# Side-chain preferences of a minibinder against a *Streptomyces griseoruber* IclR family regulator

The target was an IclR family transcriptional regulator from *Streptomyces griseoruber*, possibly a single domain of the full protein.

Target sequence: MTQDDLRERARPVLEELGRRTDENIHLSVPDGESLVLIDKVPSTRPVQTVAQVGERVPMILTASGWAYLSRLPVSERTPRIPPVVDLATGARLTRKEVLAELEAVAGRGFAVNPGRWRPDVSAVGSAISDRQGQPVAALSISLPSYRLTGDLHEPYGQLVMEATERISAELARR

The site comprised a loop and strand running from Thr44 to Val50, together with Arg118, Asp120, Val121, Pro144 and the helical residues Tyr146 and Arg147. A 71-residue minibinder lay against it with a short strand, the flanking loops and parts of its first two helices.

Starting binder: MRRSLPELFDEMIRIMREARAAGVSNYEADPDIDLSDPAEREDLYDSFFAAARPIIGPERADELLREMRAS

A model of the two together, with the target as the first chain:
Amino acid sequence: MTQDDLRERARPVLEELGRRTDENIHLSVPDGESLVLIDKVPSTRPVQTVAQVGERVPMILTASGWAYLSRLPVSERTPRIPPVVDLATGARLTRKEVLAELEAVAGRGFAVNPGRWRPDVSAVGSAISDRQGQPVAALSISLPSYRLTGDLHEPYGQLVMEATERISAELARR
Amino acid sequence: MRRSLPELFDEMIRIMREARAAGVSNYEADPDIDLSDPAEREDLYDSFFAAARPIIGPERADELLREMRAS
Repeated sequence: MTQDDLRERARPVLEELGRRTDENIHLSVPDGESLVLIDKVPSTRPVQTVAQVGERVPMILTASGWAYLSRLPVSERTPRIPPVVDLATGARLTRKEVLAELEAVAGRGFAVNPGRWRPDVSAVGSAISDRQGQPVAALSISLPSYRLTGDLHEPYGQLVMEATERISAELARR
Repeated sequence: MRRSLPELFDEMIRIMREARAAGVSNYEADPDIDLSDPAEREDLYDSFFAAARPIIGPERADELLREMRAS
């Protein structure tokens, strides 16, 4: 499967998610310790968070990254996490704490990033799997932090999970 | 003397761009925003306050927003 095939198959789902949330929708793929943005549906809102196709973002600080990592076997997660993770908020997480959070993400199916990388940017994300159940991409709803209130975590989580399940099913059909 | 709405909007956008260039903001505003829509207007004001406060201070940011709302 190529990135172009993934982008093409995912695009209608991204557009639907964009219509339902009116926030930026990002499709990303893993590359080393980063995710690379390969497609974006911008919101119609007057203010948007900046992001460009081709941009690289850190896996260990983003909702898409944590969603992706949570679908890996635990043995593959540990080496990707530094002993200490410094958050943009000034807080610090140990590797053990990040692993515990990734287990919670795996259990509920989505990750919430409340400004860990860029304090003013928040996101809710979920992973896309191939036919073999391996994570191959991630999808996120990306928005200014002041718009992500706590009551939106669950509704946006359910929307992004529905979207990634649809894309994963599309990928499995062939 | 009261500044026009276009003048105030241009100043707001300039400050947001300064905050972006200084690395304290990750926002970009659409220069064609429909300021007649109350929801879009208030969203812009929230984003401006968040982006501009570290650059010009909360008092200056509030002053600009009061002028915008009076227009």

All structures and effects on binding described here were computed, not measured, and reflect how a structure prediction model judged the interface. Each mutant was made from, and compared with, the best design so far, termed the incumbent. Replacements always refer to the binder.

## The binder strand and its surroundings

The mutant Ser25Asp/Glu28Ile/Ala29Trp/Glu40Leu ranked far below the starting design. Binder Glu28 had paired its backbone with target Gln48 and rested on Val50, while Ala29 grazed target Pro46 and Val47, Glu40 lay on Pro46, and Ser25 just reached Asp120. The model could not place the mutant reliably. Crowding by tryptophan or repulsion between the two aspartates was plausible, but neither could be established.

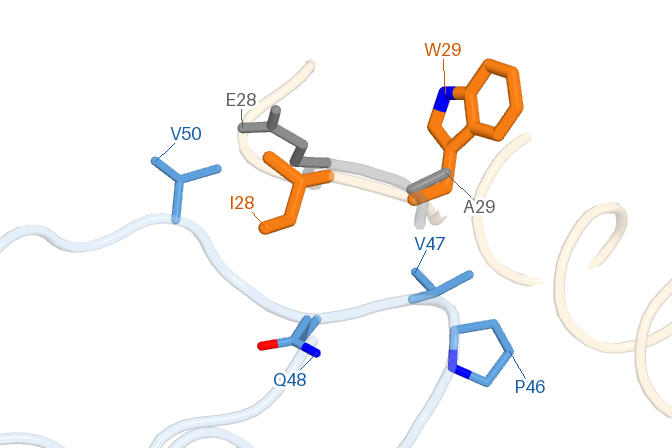
Glu28Ile and Ala29Trp near target Pro46, Val47, Gln48 and Val50, with old side chains in gray, new ones in orange and target residues in blue. Each close-up shows one of several predicted models, with close polar atoms joined by dashes; only those that persist from model to model count as bonds in the text.

Asn26Glu/Asp43Phe/Ser47Val was also far less likely to bind, by the model, and yielded no dependable arrangement. Binder Asn26 had hydrogen-bonded to target Arg118, Asp120 and the Val50 backbone. Asp43 had formed hydrogen bonds with target Tyr146 and a salt bridge with Arg147, and Ser47 had touched Val47 and Tyr146. Disturbing both polar networks at once may have been too costly.

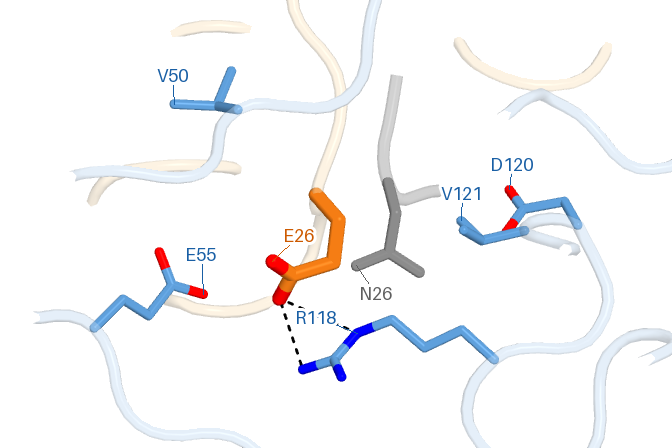
Asn26Glu among target Val50, Glu55, Arg118, Asp120 and Val121.

Met12Ile/Asp30Asn was predicted to be beneficial and became the incumbent. Position 12 had no consistent contact with the target in either form. Asn30 retained the aspartate's backbone pairing and packing with target Pro46, and added hydrogen bonds to the backbone of Thr44 and Arg45. An amide can donate hydrogen bonds to carbonyls where a carboxylate cannot, making this the likelier source of the gain, although it was not tested alone.

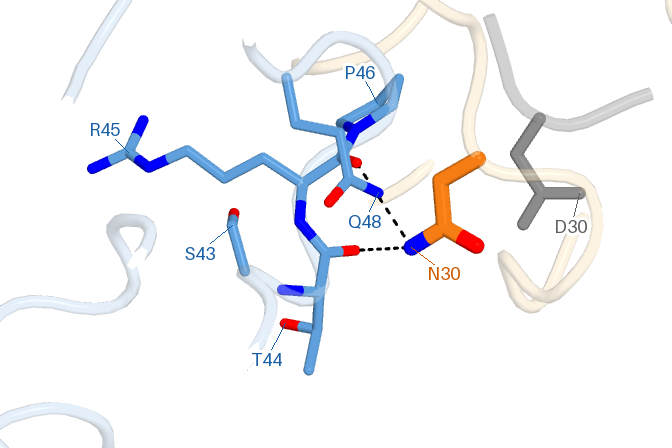
Asp30Asn beside target Ser43, Thr44, Arg45, Pro46 and Gln48.

Predicted binding was weaker for Met16Val/Ile33Phe/Asp43Met/Ala50Ser. In the incumbent, Met16 touched target Val47, and both Ile33 and Asp43 lay against Pro46; their replacements kept none of these contacts. Ser50 still met target Tyr146. Binder Ser47 and Phe48 moved onto Pro46, but Tyr27 lost target Thr49, suggesting a less favorable seating of the binder.

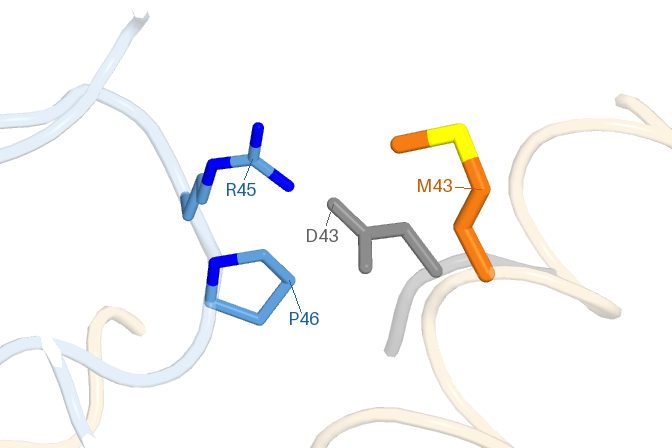
Asp43Met near target Arg45 and Pro46.

The single replacement Glu28Arg ranked far higher and was carried forward. Arginine preserved the backbone pairing with target Gln48 and the contact with Val50, while its side chain now packed against Gln48 and hydrogen-bonded to it. Binder Asn30 also came to touch Gln48. A long side chain ending in hydrogen-bond donors appeared well suited to this glutamine.

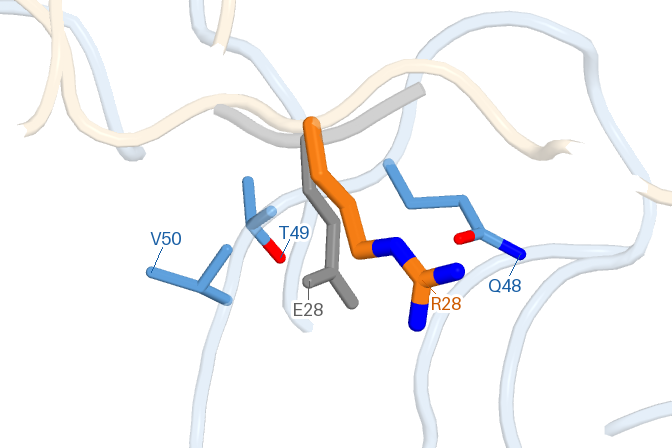
Glu28Arg alongside target Gln48, Thr49 and Val50.

Arg20Ser/Arg28Glu/Ser47Asp was predicted to be deleterious. The restored glutamate lost the side-chain hydrogen bond to target Gln48, and Ser20 scarcely reached Val50, on which Arg20 had rested. Asp47 gained hydrogen bonds to target Tyr146 and the Val47 backbone, plus a salt bridge to Arg147, but these apparently did not compensate.

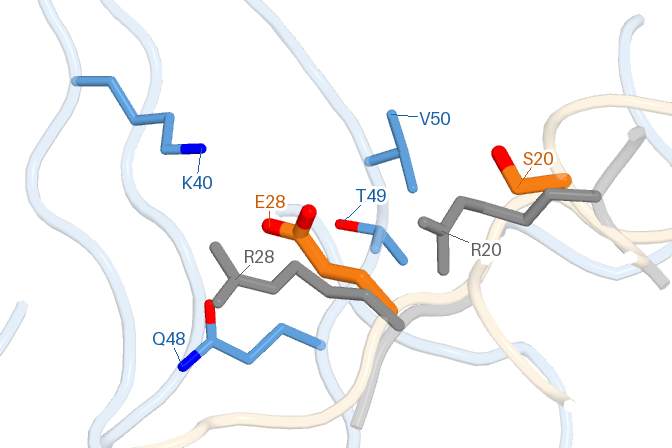
Arg28Glu and Arg20Ser with target Lys40, Gln48, Thr49 and Val50.

## The helices and the surface around target Pro46 and Tyr146

Val24Arg/Leu44Phe/Ala50Glu ranked below the incumbent. Phe44 lay on target Pro46 and Glu50 on Tyr146, as their predecessors had, and position 24 lost only a marginal contact with Asp120. These small differences did not explain the decline.

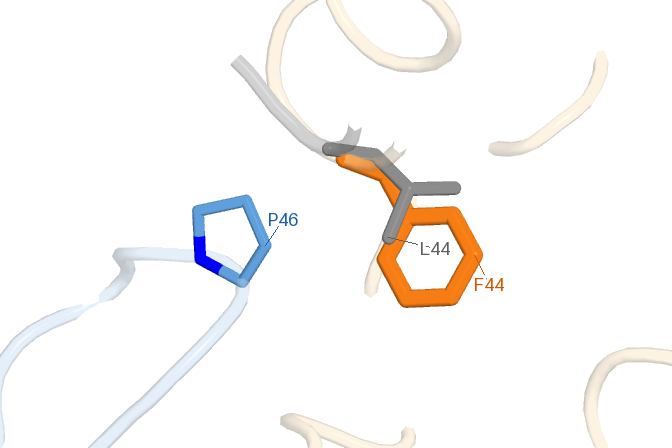
Leu44Phe next to target Pro46.

Predicted binding strengthened with Tyr27Leu/Ile33Val/Asp46Asn/Ser47Gly, which became the incumbent. Leu27 kept the tyrosine's packing on target Val47, Thr49, Asp120 and Pro144, giving up Tyr146 and a hydrogen bond to the Asp120 backbone. Target Tyr146 instead met binder Asn46 and hydrogen-bonded to the Gly47 backbone, while Val33 stayed on Pro46. Binder Ser25 and Asp43 gained hydrogen bonds to target Asp120 and the Val47 backbone, respectively, although a few packing contacts disappeared. Smaller side chains may have allowed a closer fit, but the individual contributions were not separated.

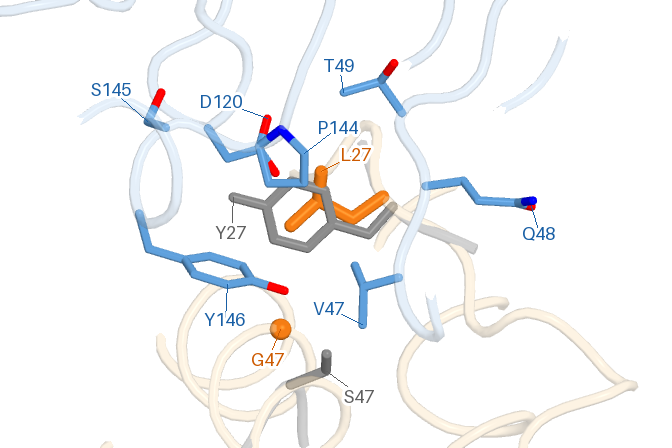
Tyr27Leu and Ser47Gly with target Val47, Gln48, Thr49, Asp120, Pro144, Ser145 and Tyr146.

Met68Phe alone made binding less likely, by the model. Neither residue at this position in the third helix engaged the target, yet binder Asn30 lost its contact with Gln48. The rigid ring may have acted indirectly, through the binder's own packing.

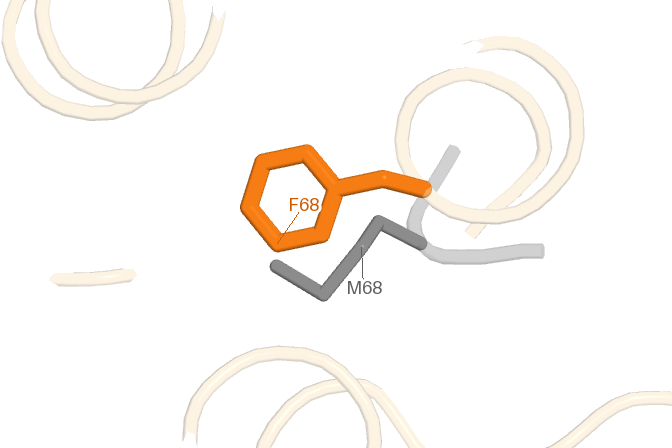
Met68Phe, with no target residue close enough to be drawn.

Glu42Arg/Ala50Thr was predicted to be neutral and was not retained. Position 42 remained clear of the target, and Thr50 only brushed target Tyr146 and Asp120. Binder Ser25 lost its hydrogen bond to Asp120 as Asn26 gained packing there.

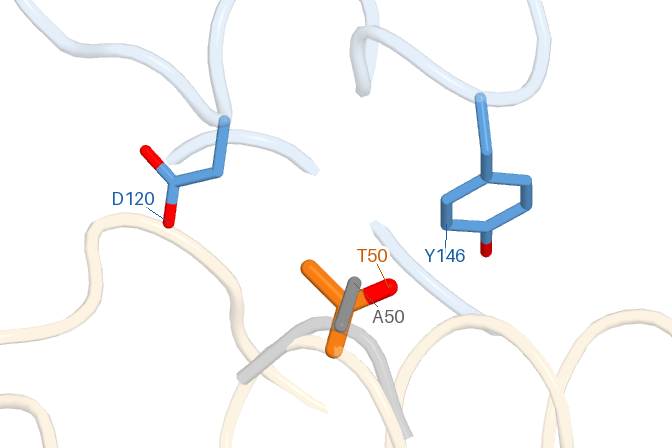
Ala50Thr near target Asp120 and Tyr146.

For Leu27Phe/Glu40Tyr, predicted binding was much weaker. Tyr40 remained on target Pro46, but Phe27 exchanged Thr49 for Tyr146. Binder Ser25 lost its hydrogen bond to target Asp120, and Asn30 lost those to the Thr44 and Arg45 backbone. The two aromatic rings may have displaced the loops on either side of the binder strand.

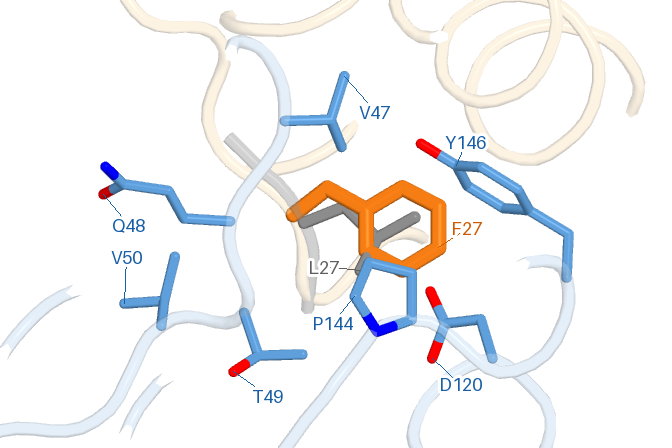
Leu27Phe among target Val47, Gln48, Thr49, Val50, Asp120, Pro144 and Tyr146.

Glu40Lys/Asp43Ser/Ala50Leu ranked lower. Binder Asp43 had been hydrogen-bonded to target Tyr146 and the Val47 backbone and salt-bridged to Arg147; the shorter, uncharged serine merely touched Pro46. Lys40 stayed on Pro46 and Leu50 settled against Tyr146, which binder Asn46 no longer met. Loss of the aspartate's network was the most plausible cause.

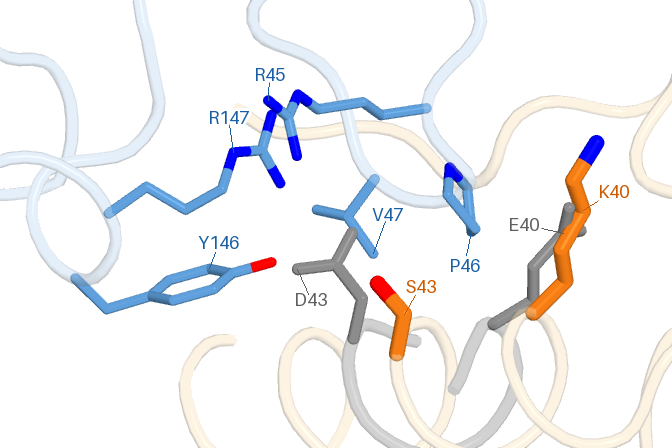
Asp43Ser and Glu40Lys with target Arg45, Pro46, Val47, Tyr146 and Arg147.

## The strand pairing and the periphery

The model judged Leu27Gln/Arg28Lys deleterious. Gln27 preserved the leucine's packing and added hydrogen bonds to target Thr49 and Asp120. However, Lys28 lacked the arginine's side-chain hydrogen bond to Gln48, and binder Asp43 lost part of its hold on target Val47 and Tyr146. The charge of lysine may not have substituted for the reach and geometry of arginine, and enclosing a polar amide at position 27 may have carried its own cost.

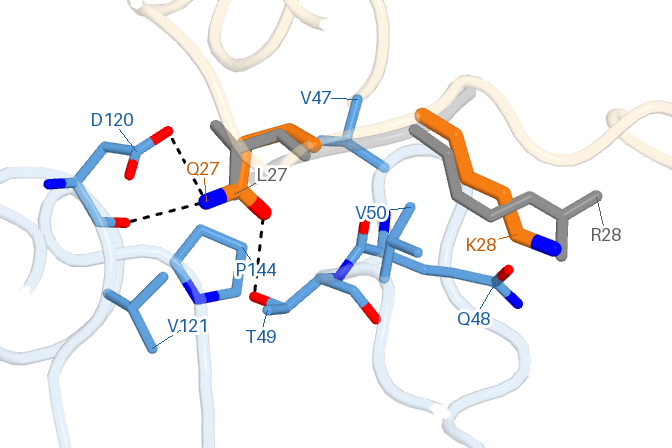
Leu27Gln and Arg28Lys with target Val47, Gln48, Thr49, Val50, Asp120, Val121 and Pro144.

Leu27Phe/Leu64Ile/Met68Phe also fell below the incumbent. Phe27 again traded target Thr49 for Tyr146, and the bond from binder Ser25 to Asp120 disappeared. Positions 64 and 68 stayed away from the target. Because Met68Phe had been unfavorable alone, the decline could not be assigned to position 27.

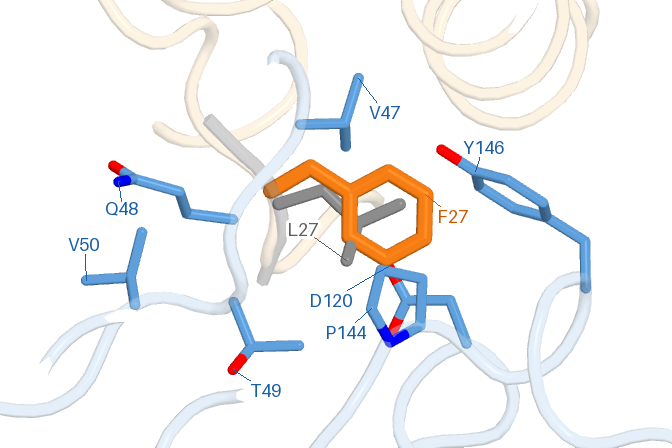
Leu27Phe beside target Val47 through Val50, Asp120, Pro144 and Tyr146.

With Ala50Thr/Arg53Ser/Leu64Ile, the binder was more likely to bind, by the model, and all three replacements were kept. Thr50 only skimmed target Asp120 and Tyr146, positions 53 and 64 made no lasting contact, and binder Asn30 lost its packing on Gln48. The contacts offered no explanation for the gain.

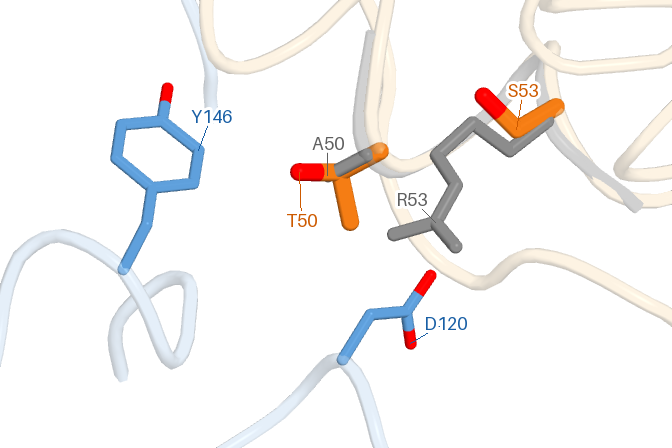
Ala50Thr and Arg53Ser, with target Asp120 and Tyr146.

Leu27Phe/Arg28Val/Asp43Arg/Asn46Phe was predicted to be strongly deleterious. Val28 kept the backbone pairing with target Gln48 but could not hydrogen-bond through its side chain. Arg43, now carrying the same charge as target Arg147, lost all the aspartate's polar contacts and touched only Pro46. Both phenylalanines lay on target Tyr146, whose hydrogen bond with binder Gly47 vanished, as did the pairing of binder Asn26 with Val50. The aromatic packing apparently could not offset these losses.

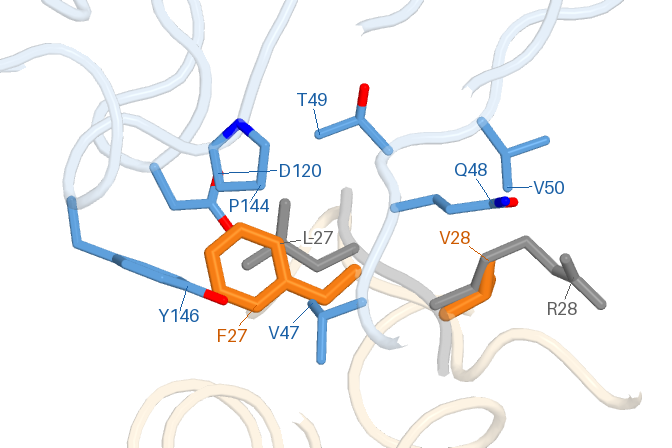
Leu27Phe and Arg28Val with target Val47 through Val50, Asp120, Pro144 and Tyr146.

## What the target asked of a binder

The best design overall carried Met12Ile/Tyr27Leu/Glu28Arg/Asp30Asn/Ile33Val/Asp46Asn/Ser47Gly/Ala50Thr/Arg53Ser/Leu64Ile. It ranked far above the starting design, and its interface was predicted with confidence.

Final binder: MRRSLPELFDEIIRIMREARAAGVSNLRANPDVDLSDPAEREDLYNGFFTAASPIIGPERADEILREMRAS

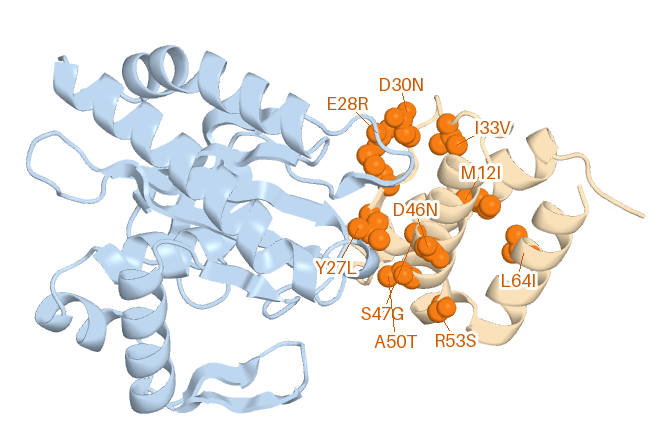
The final complex, with the target in pale blue, the binder in pale orange and side chains that differ from the start as orange spheres.

The predictions favored backbone pairing of binder positions 26, 28 and 30 with target Val50, Gln48 and Pro46, reinforced by polar side chains. Arg28, bonded to target Gln48, had the clearest support, as the only gain shown by a single replacement. Asn30 engaged the target backbone at Thr44 and Arg45, while Asn26 bonded to Arg118 and Asp120, assisted at the latter by Ser25. At position 27, the preferred design placed a medium-sized aliphatic leucine against target Val47, Thr49 and Pro144.

On the second helix, the predictions favored an acidic Asp43 facing target Tyr146 and Arg147, with a compact Asn46 and minimal Gly47 beside Tyr146. Binder Val33 and Glu40 covered target Pro46.

Every mutant that removed Arg28 or Asp43, or put phenylalanine or glutamine at position 27, ranked lower, although each carried other replacements too. The predictions thus counseled against these changes, and against phenylalanine at position 68, which was unfavorable even without touching the target.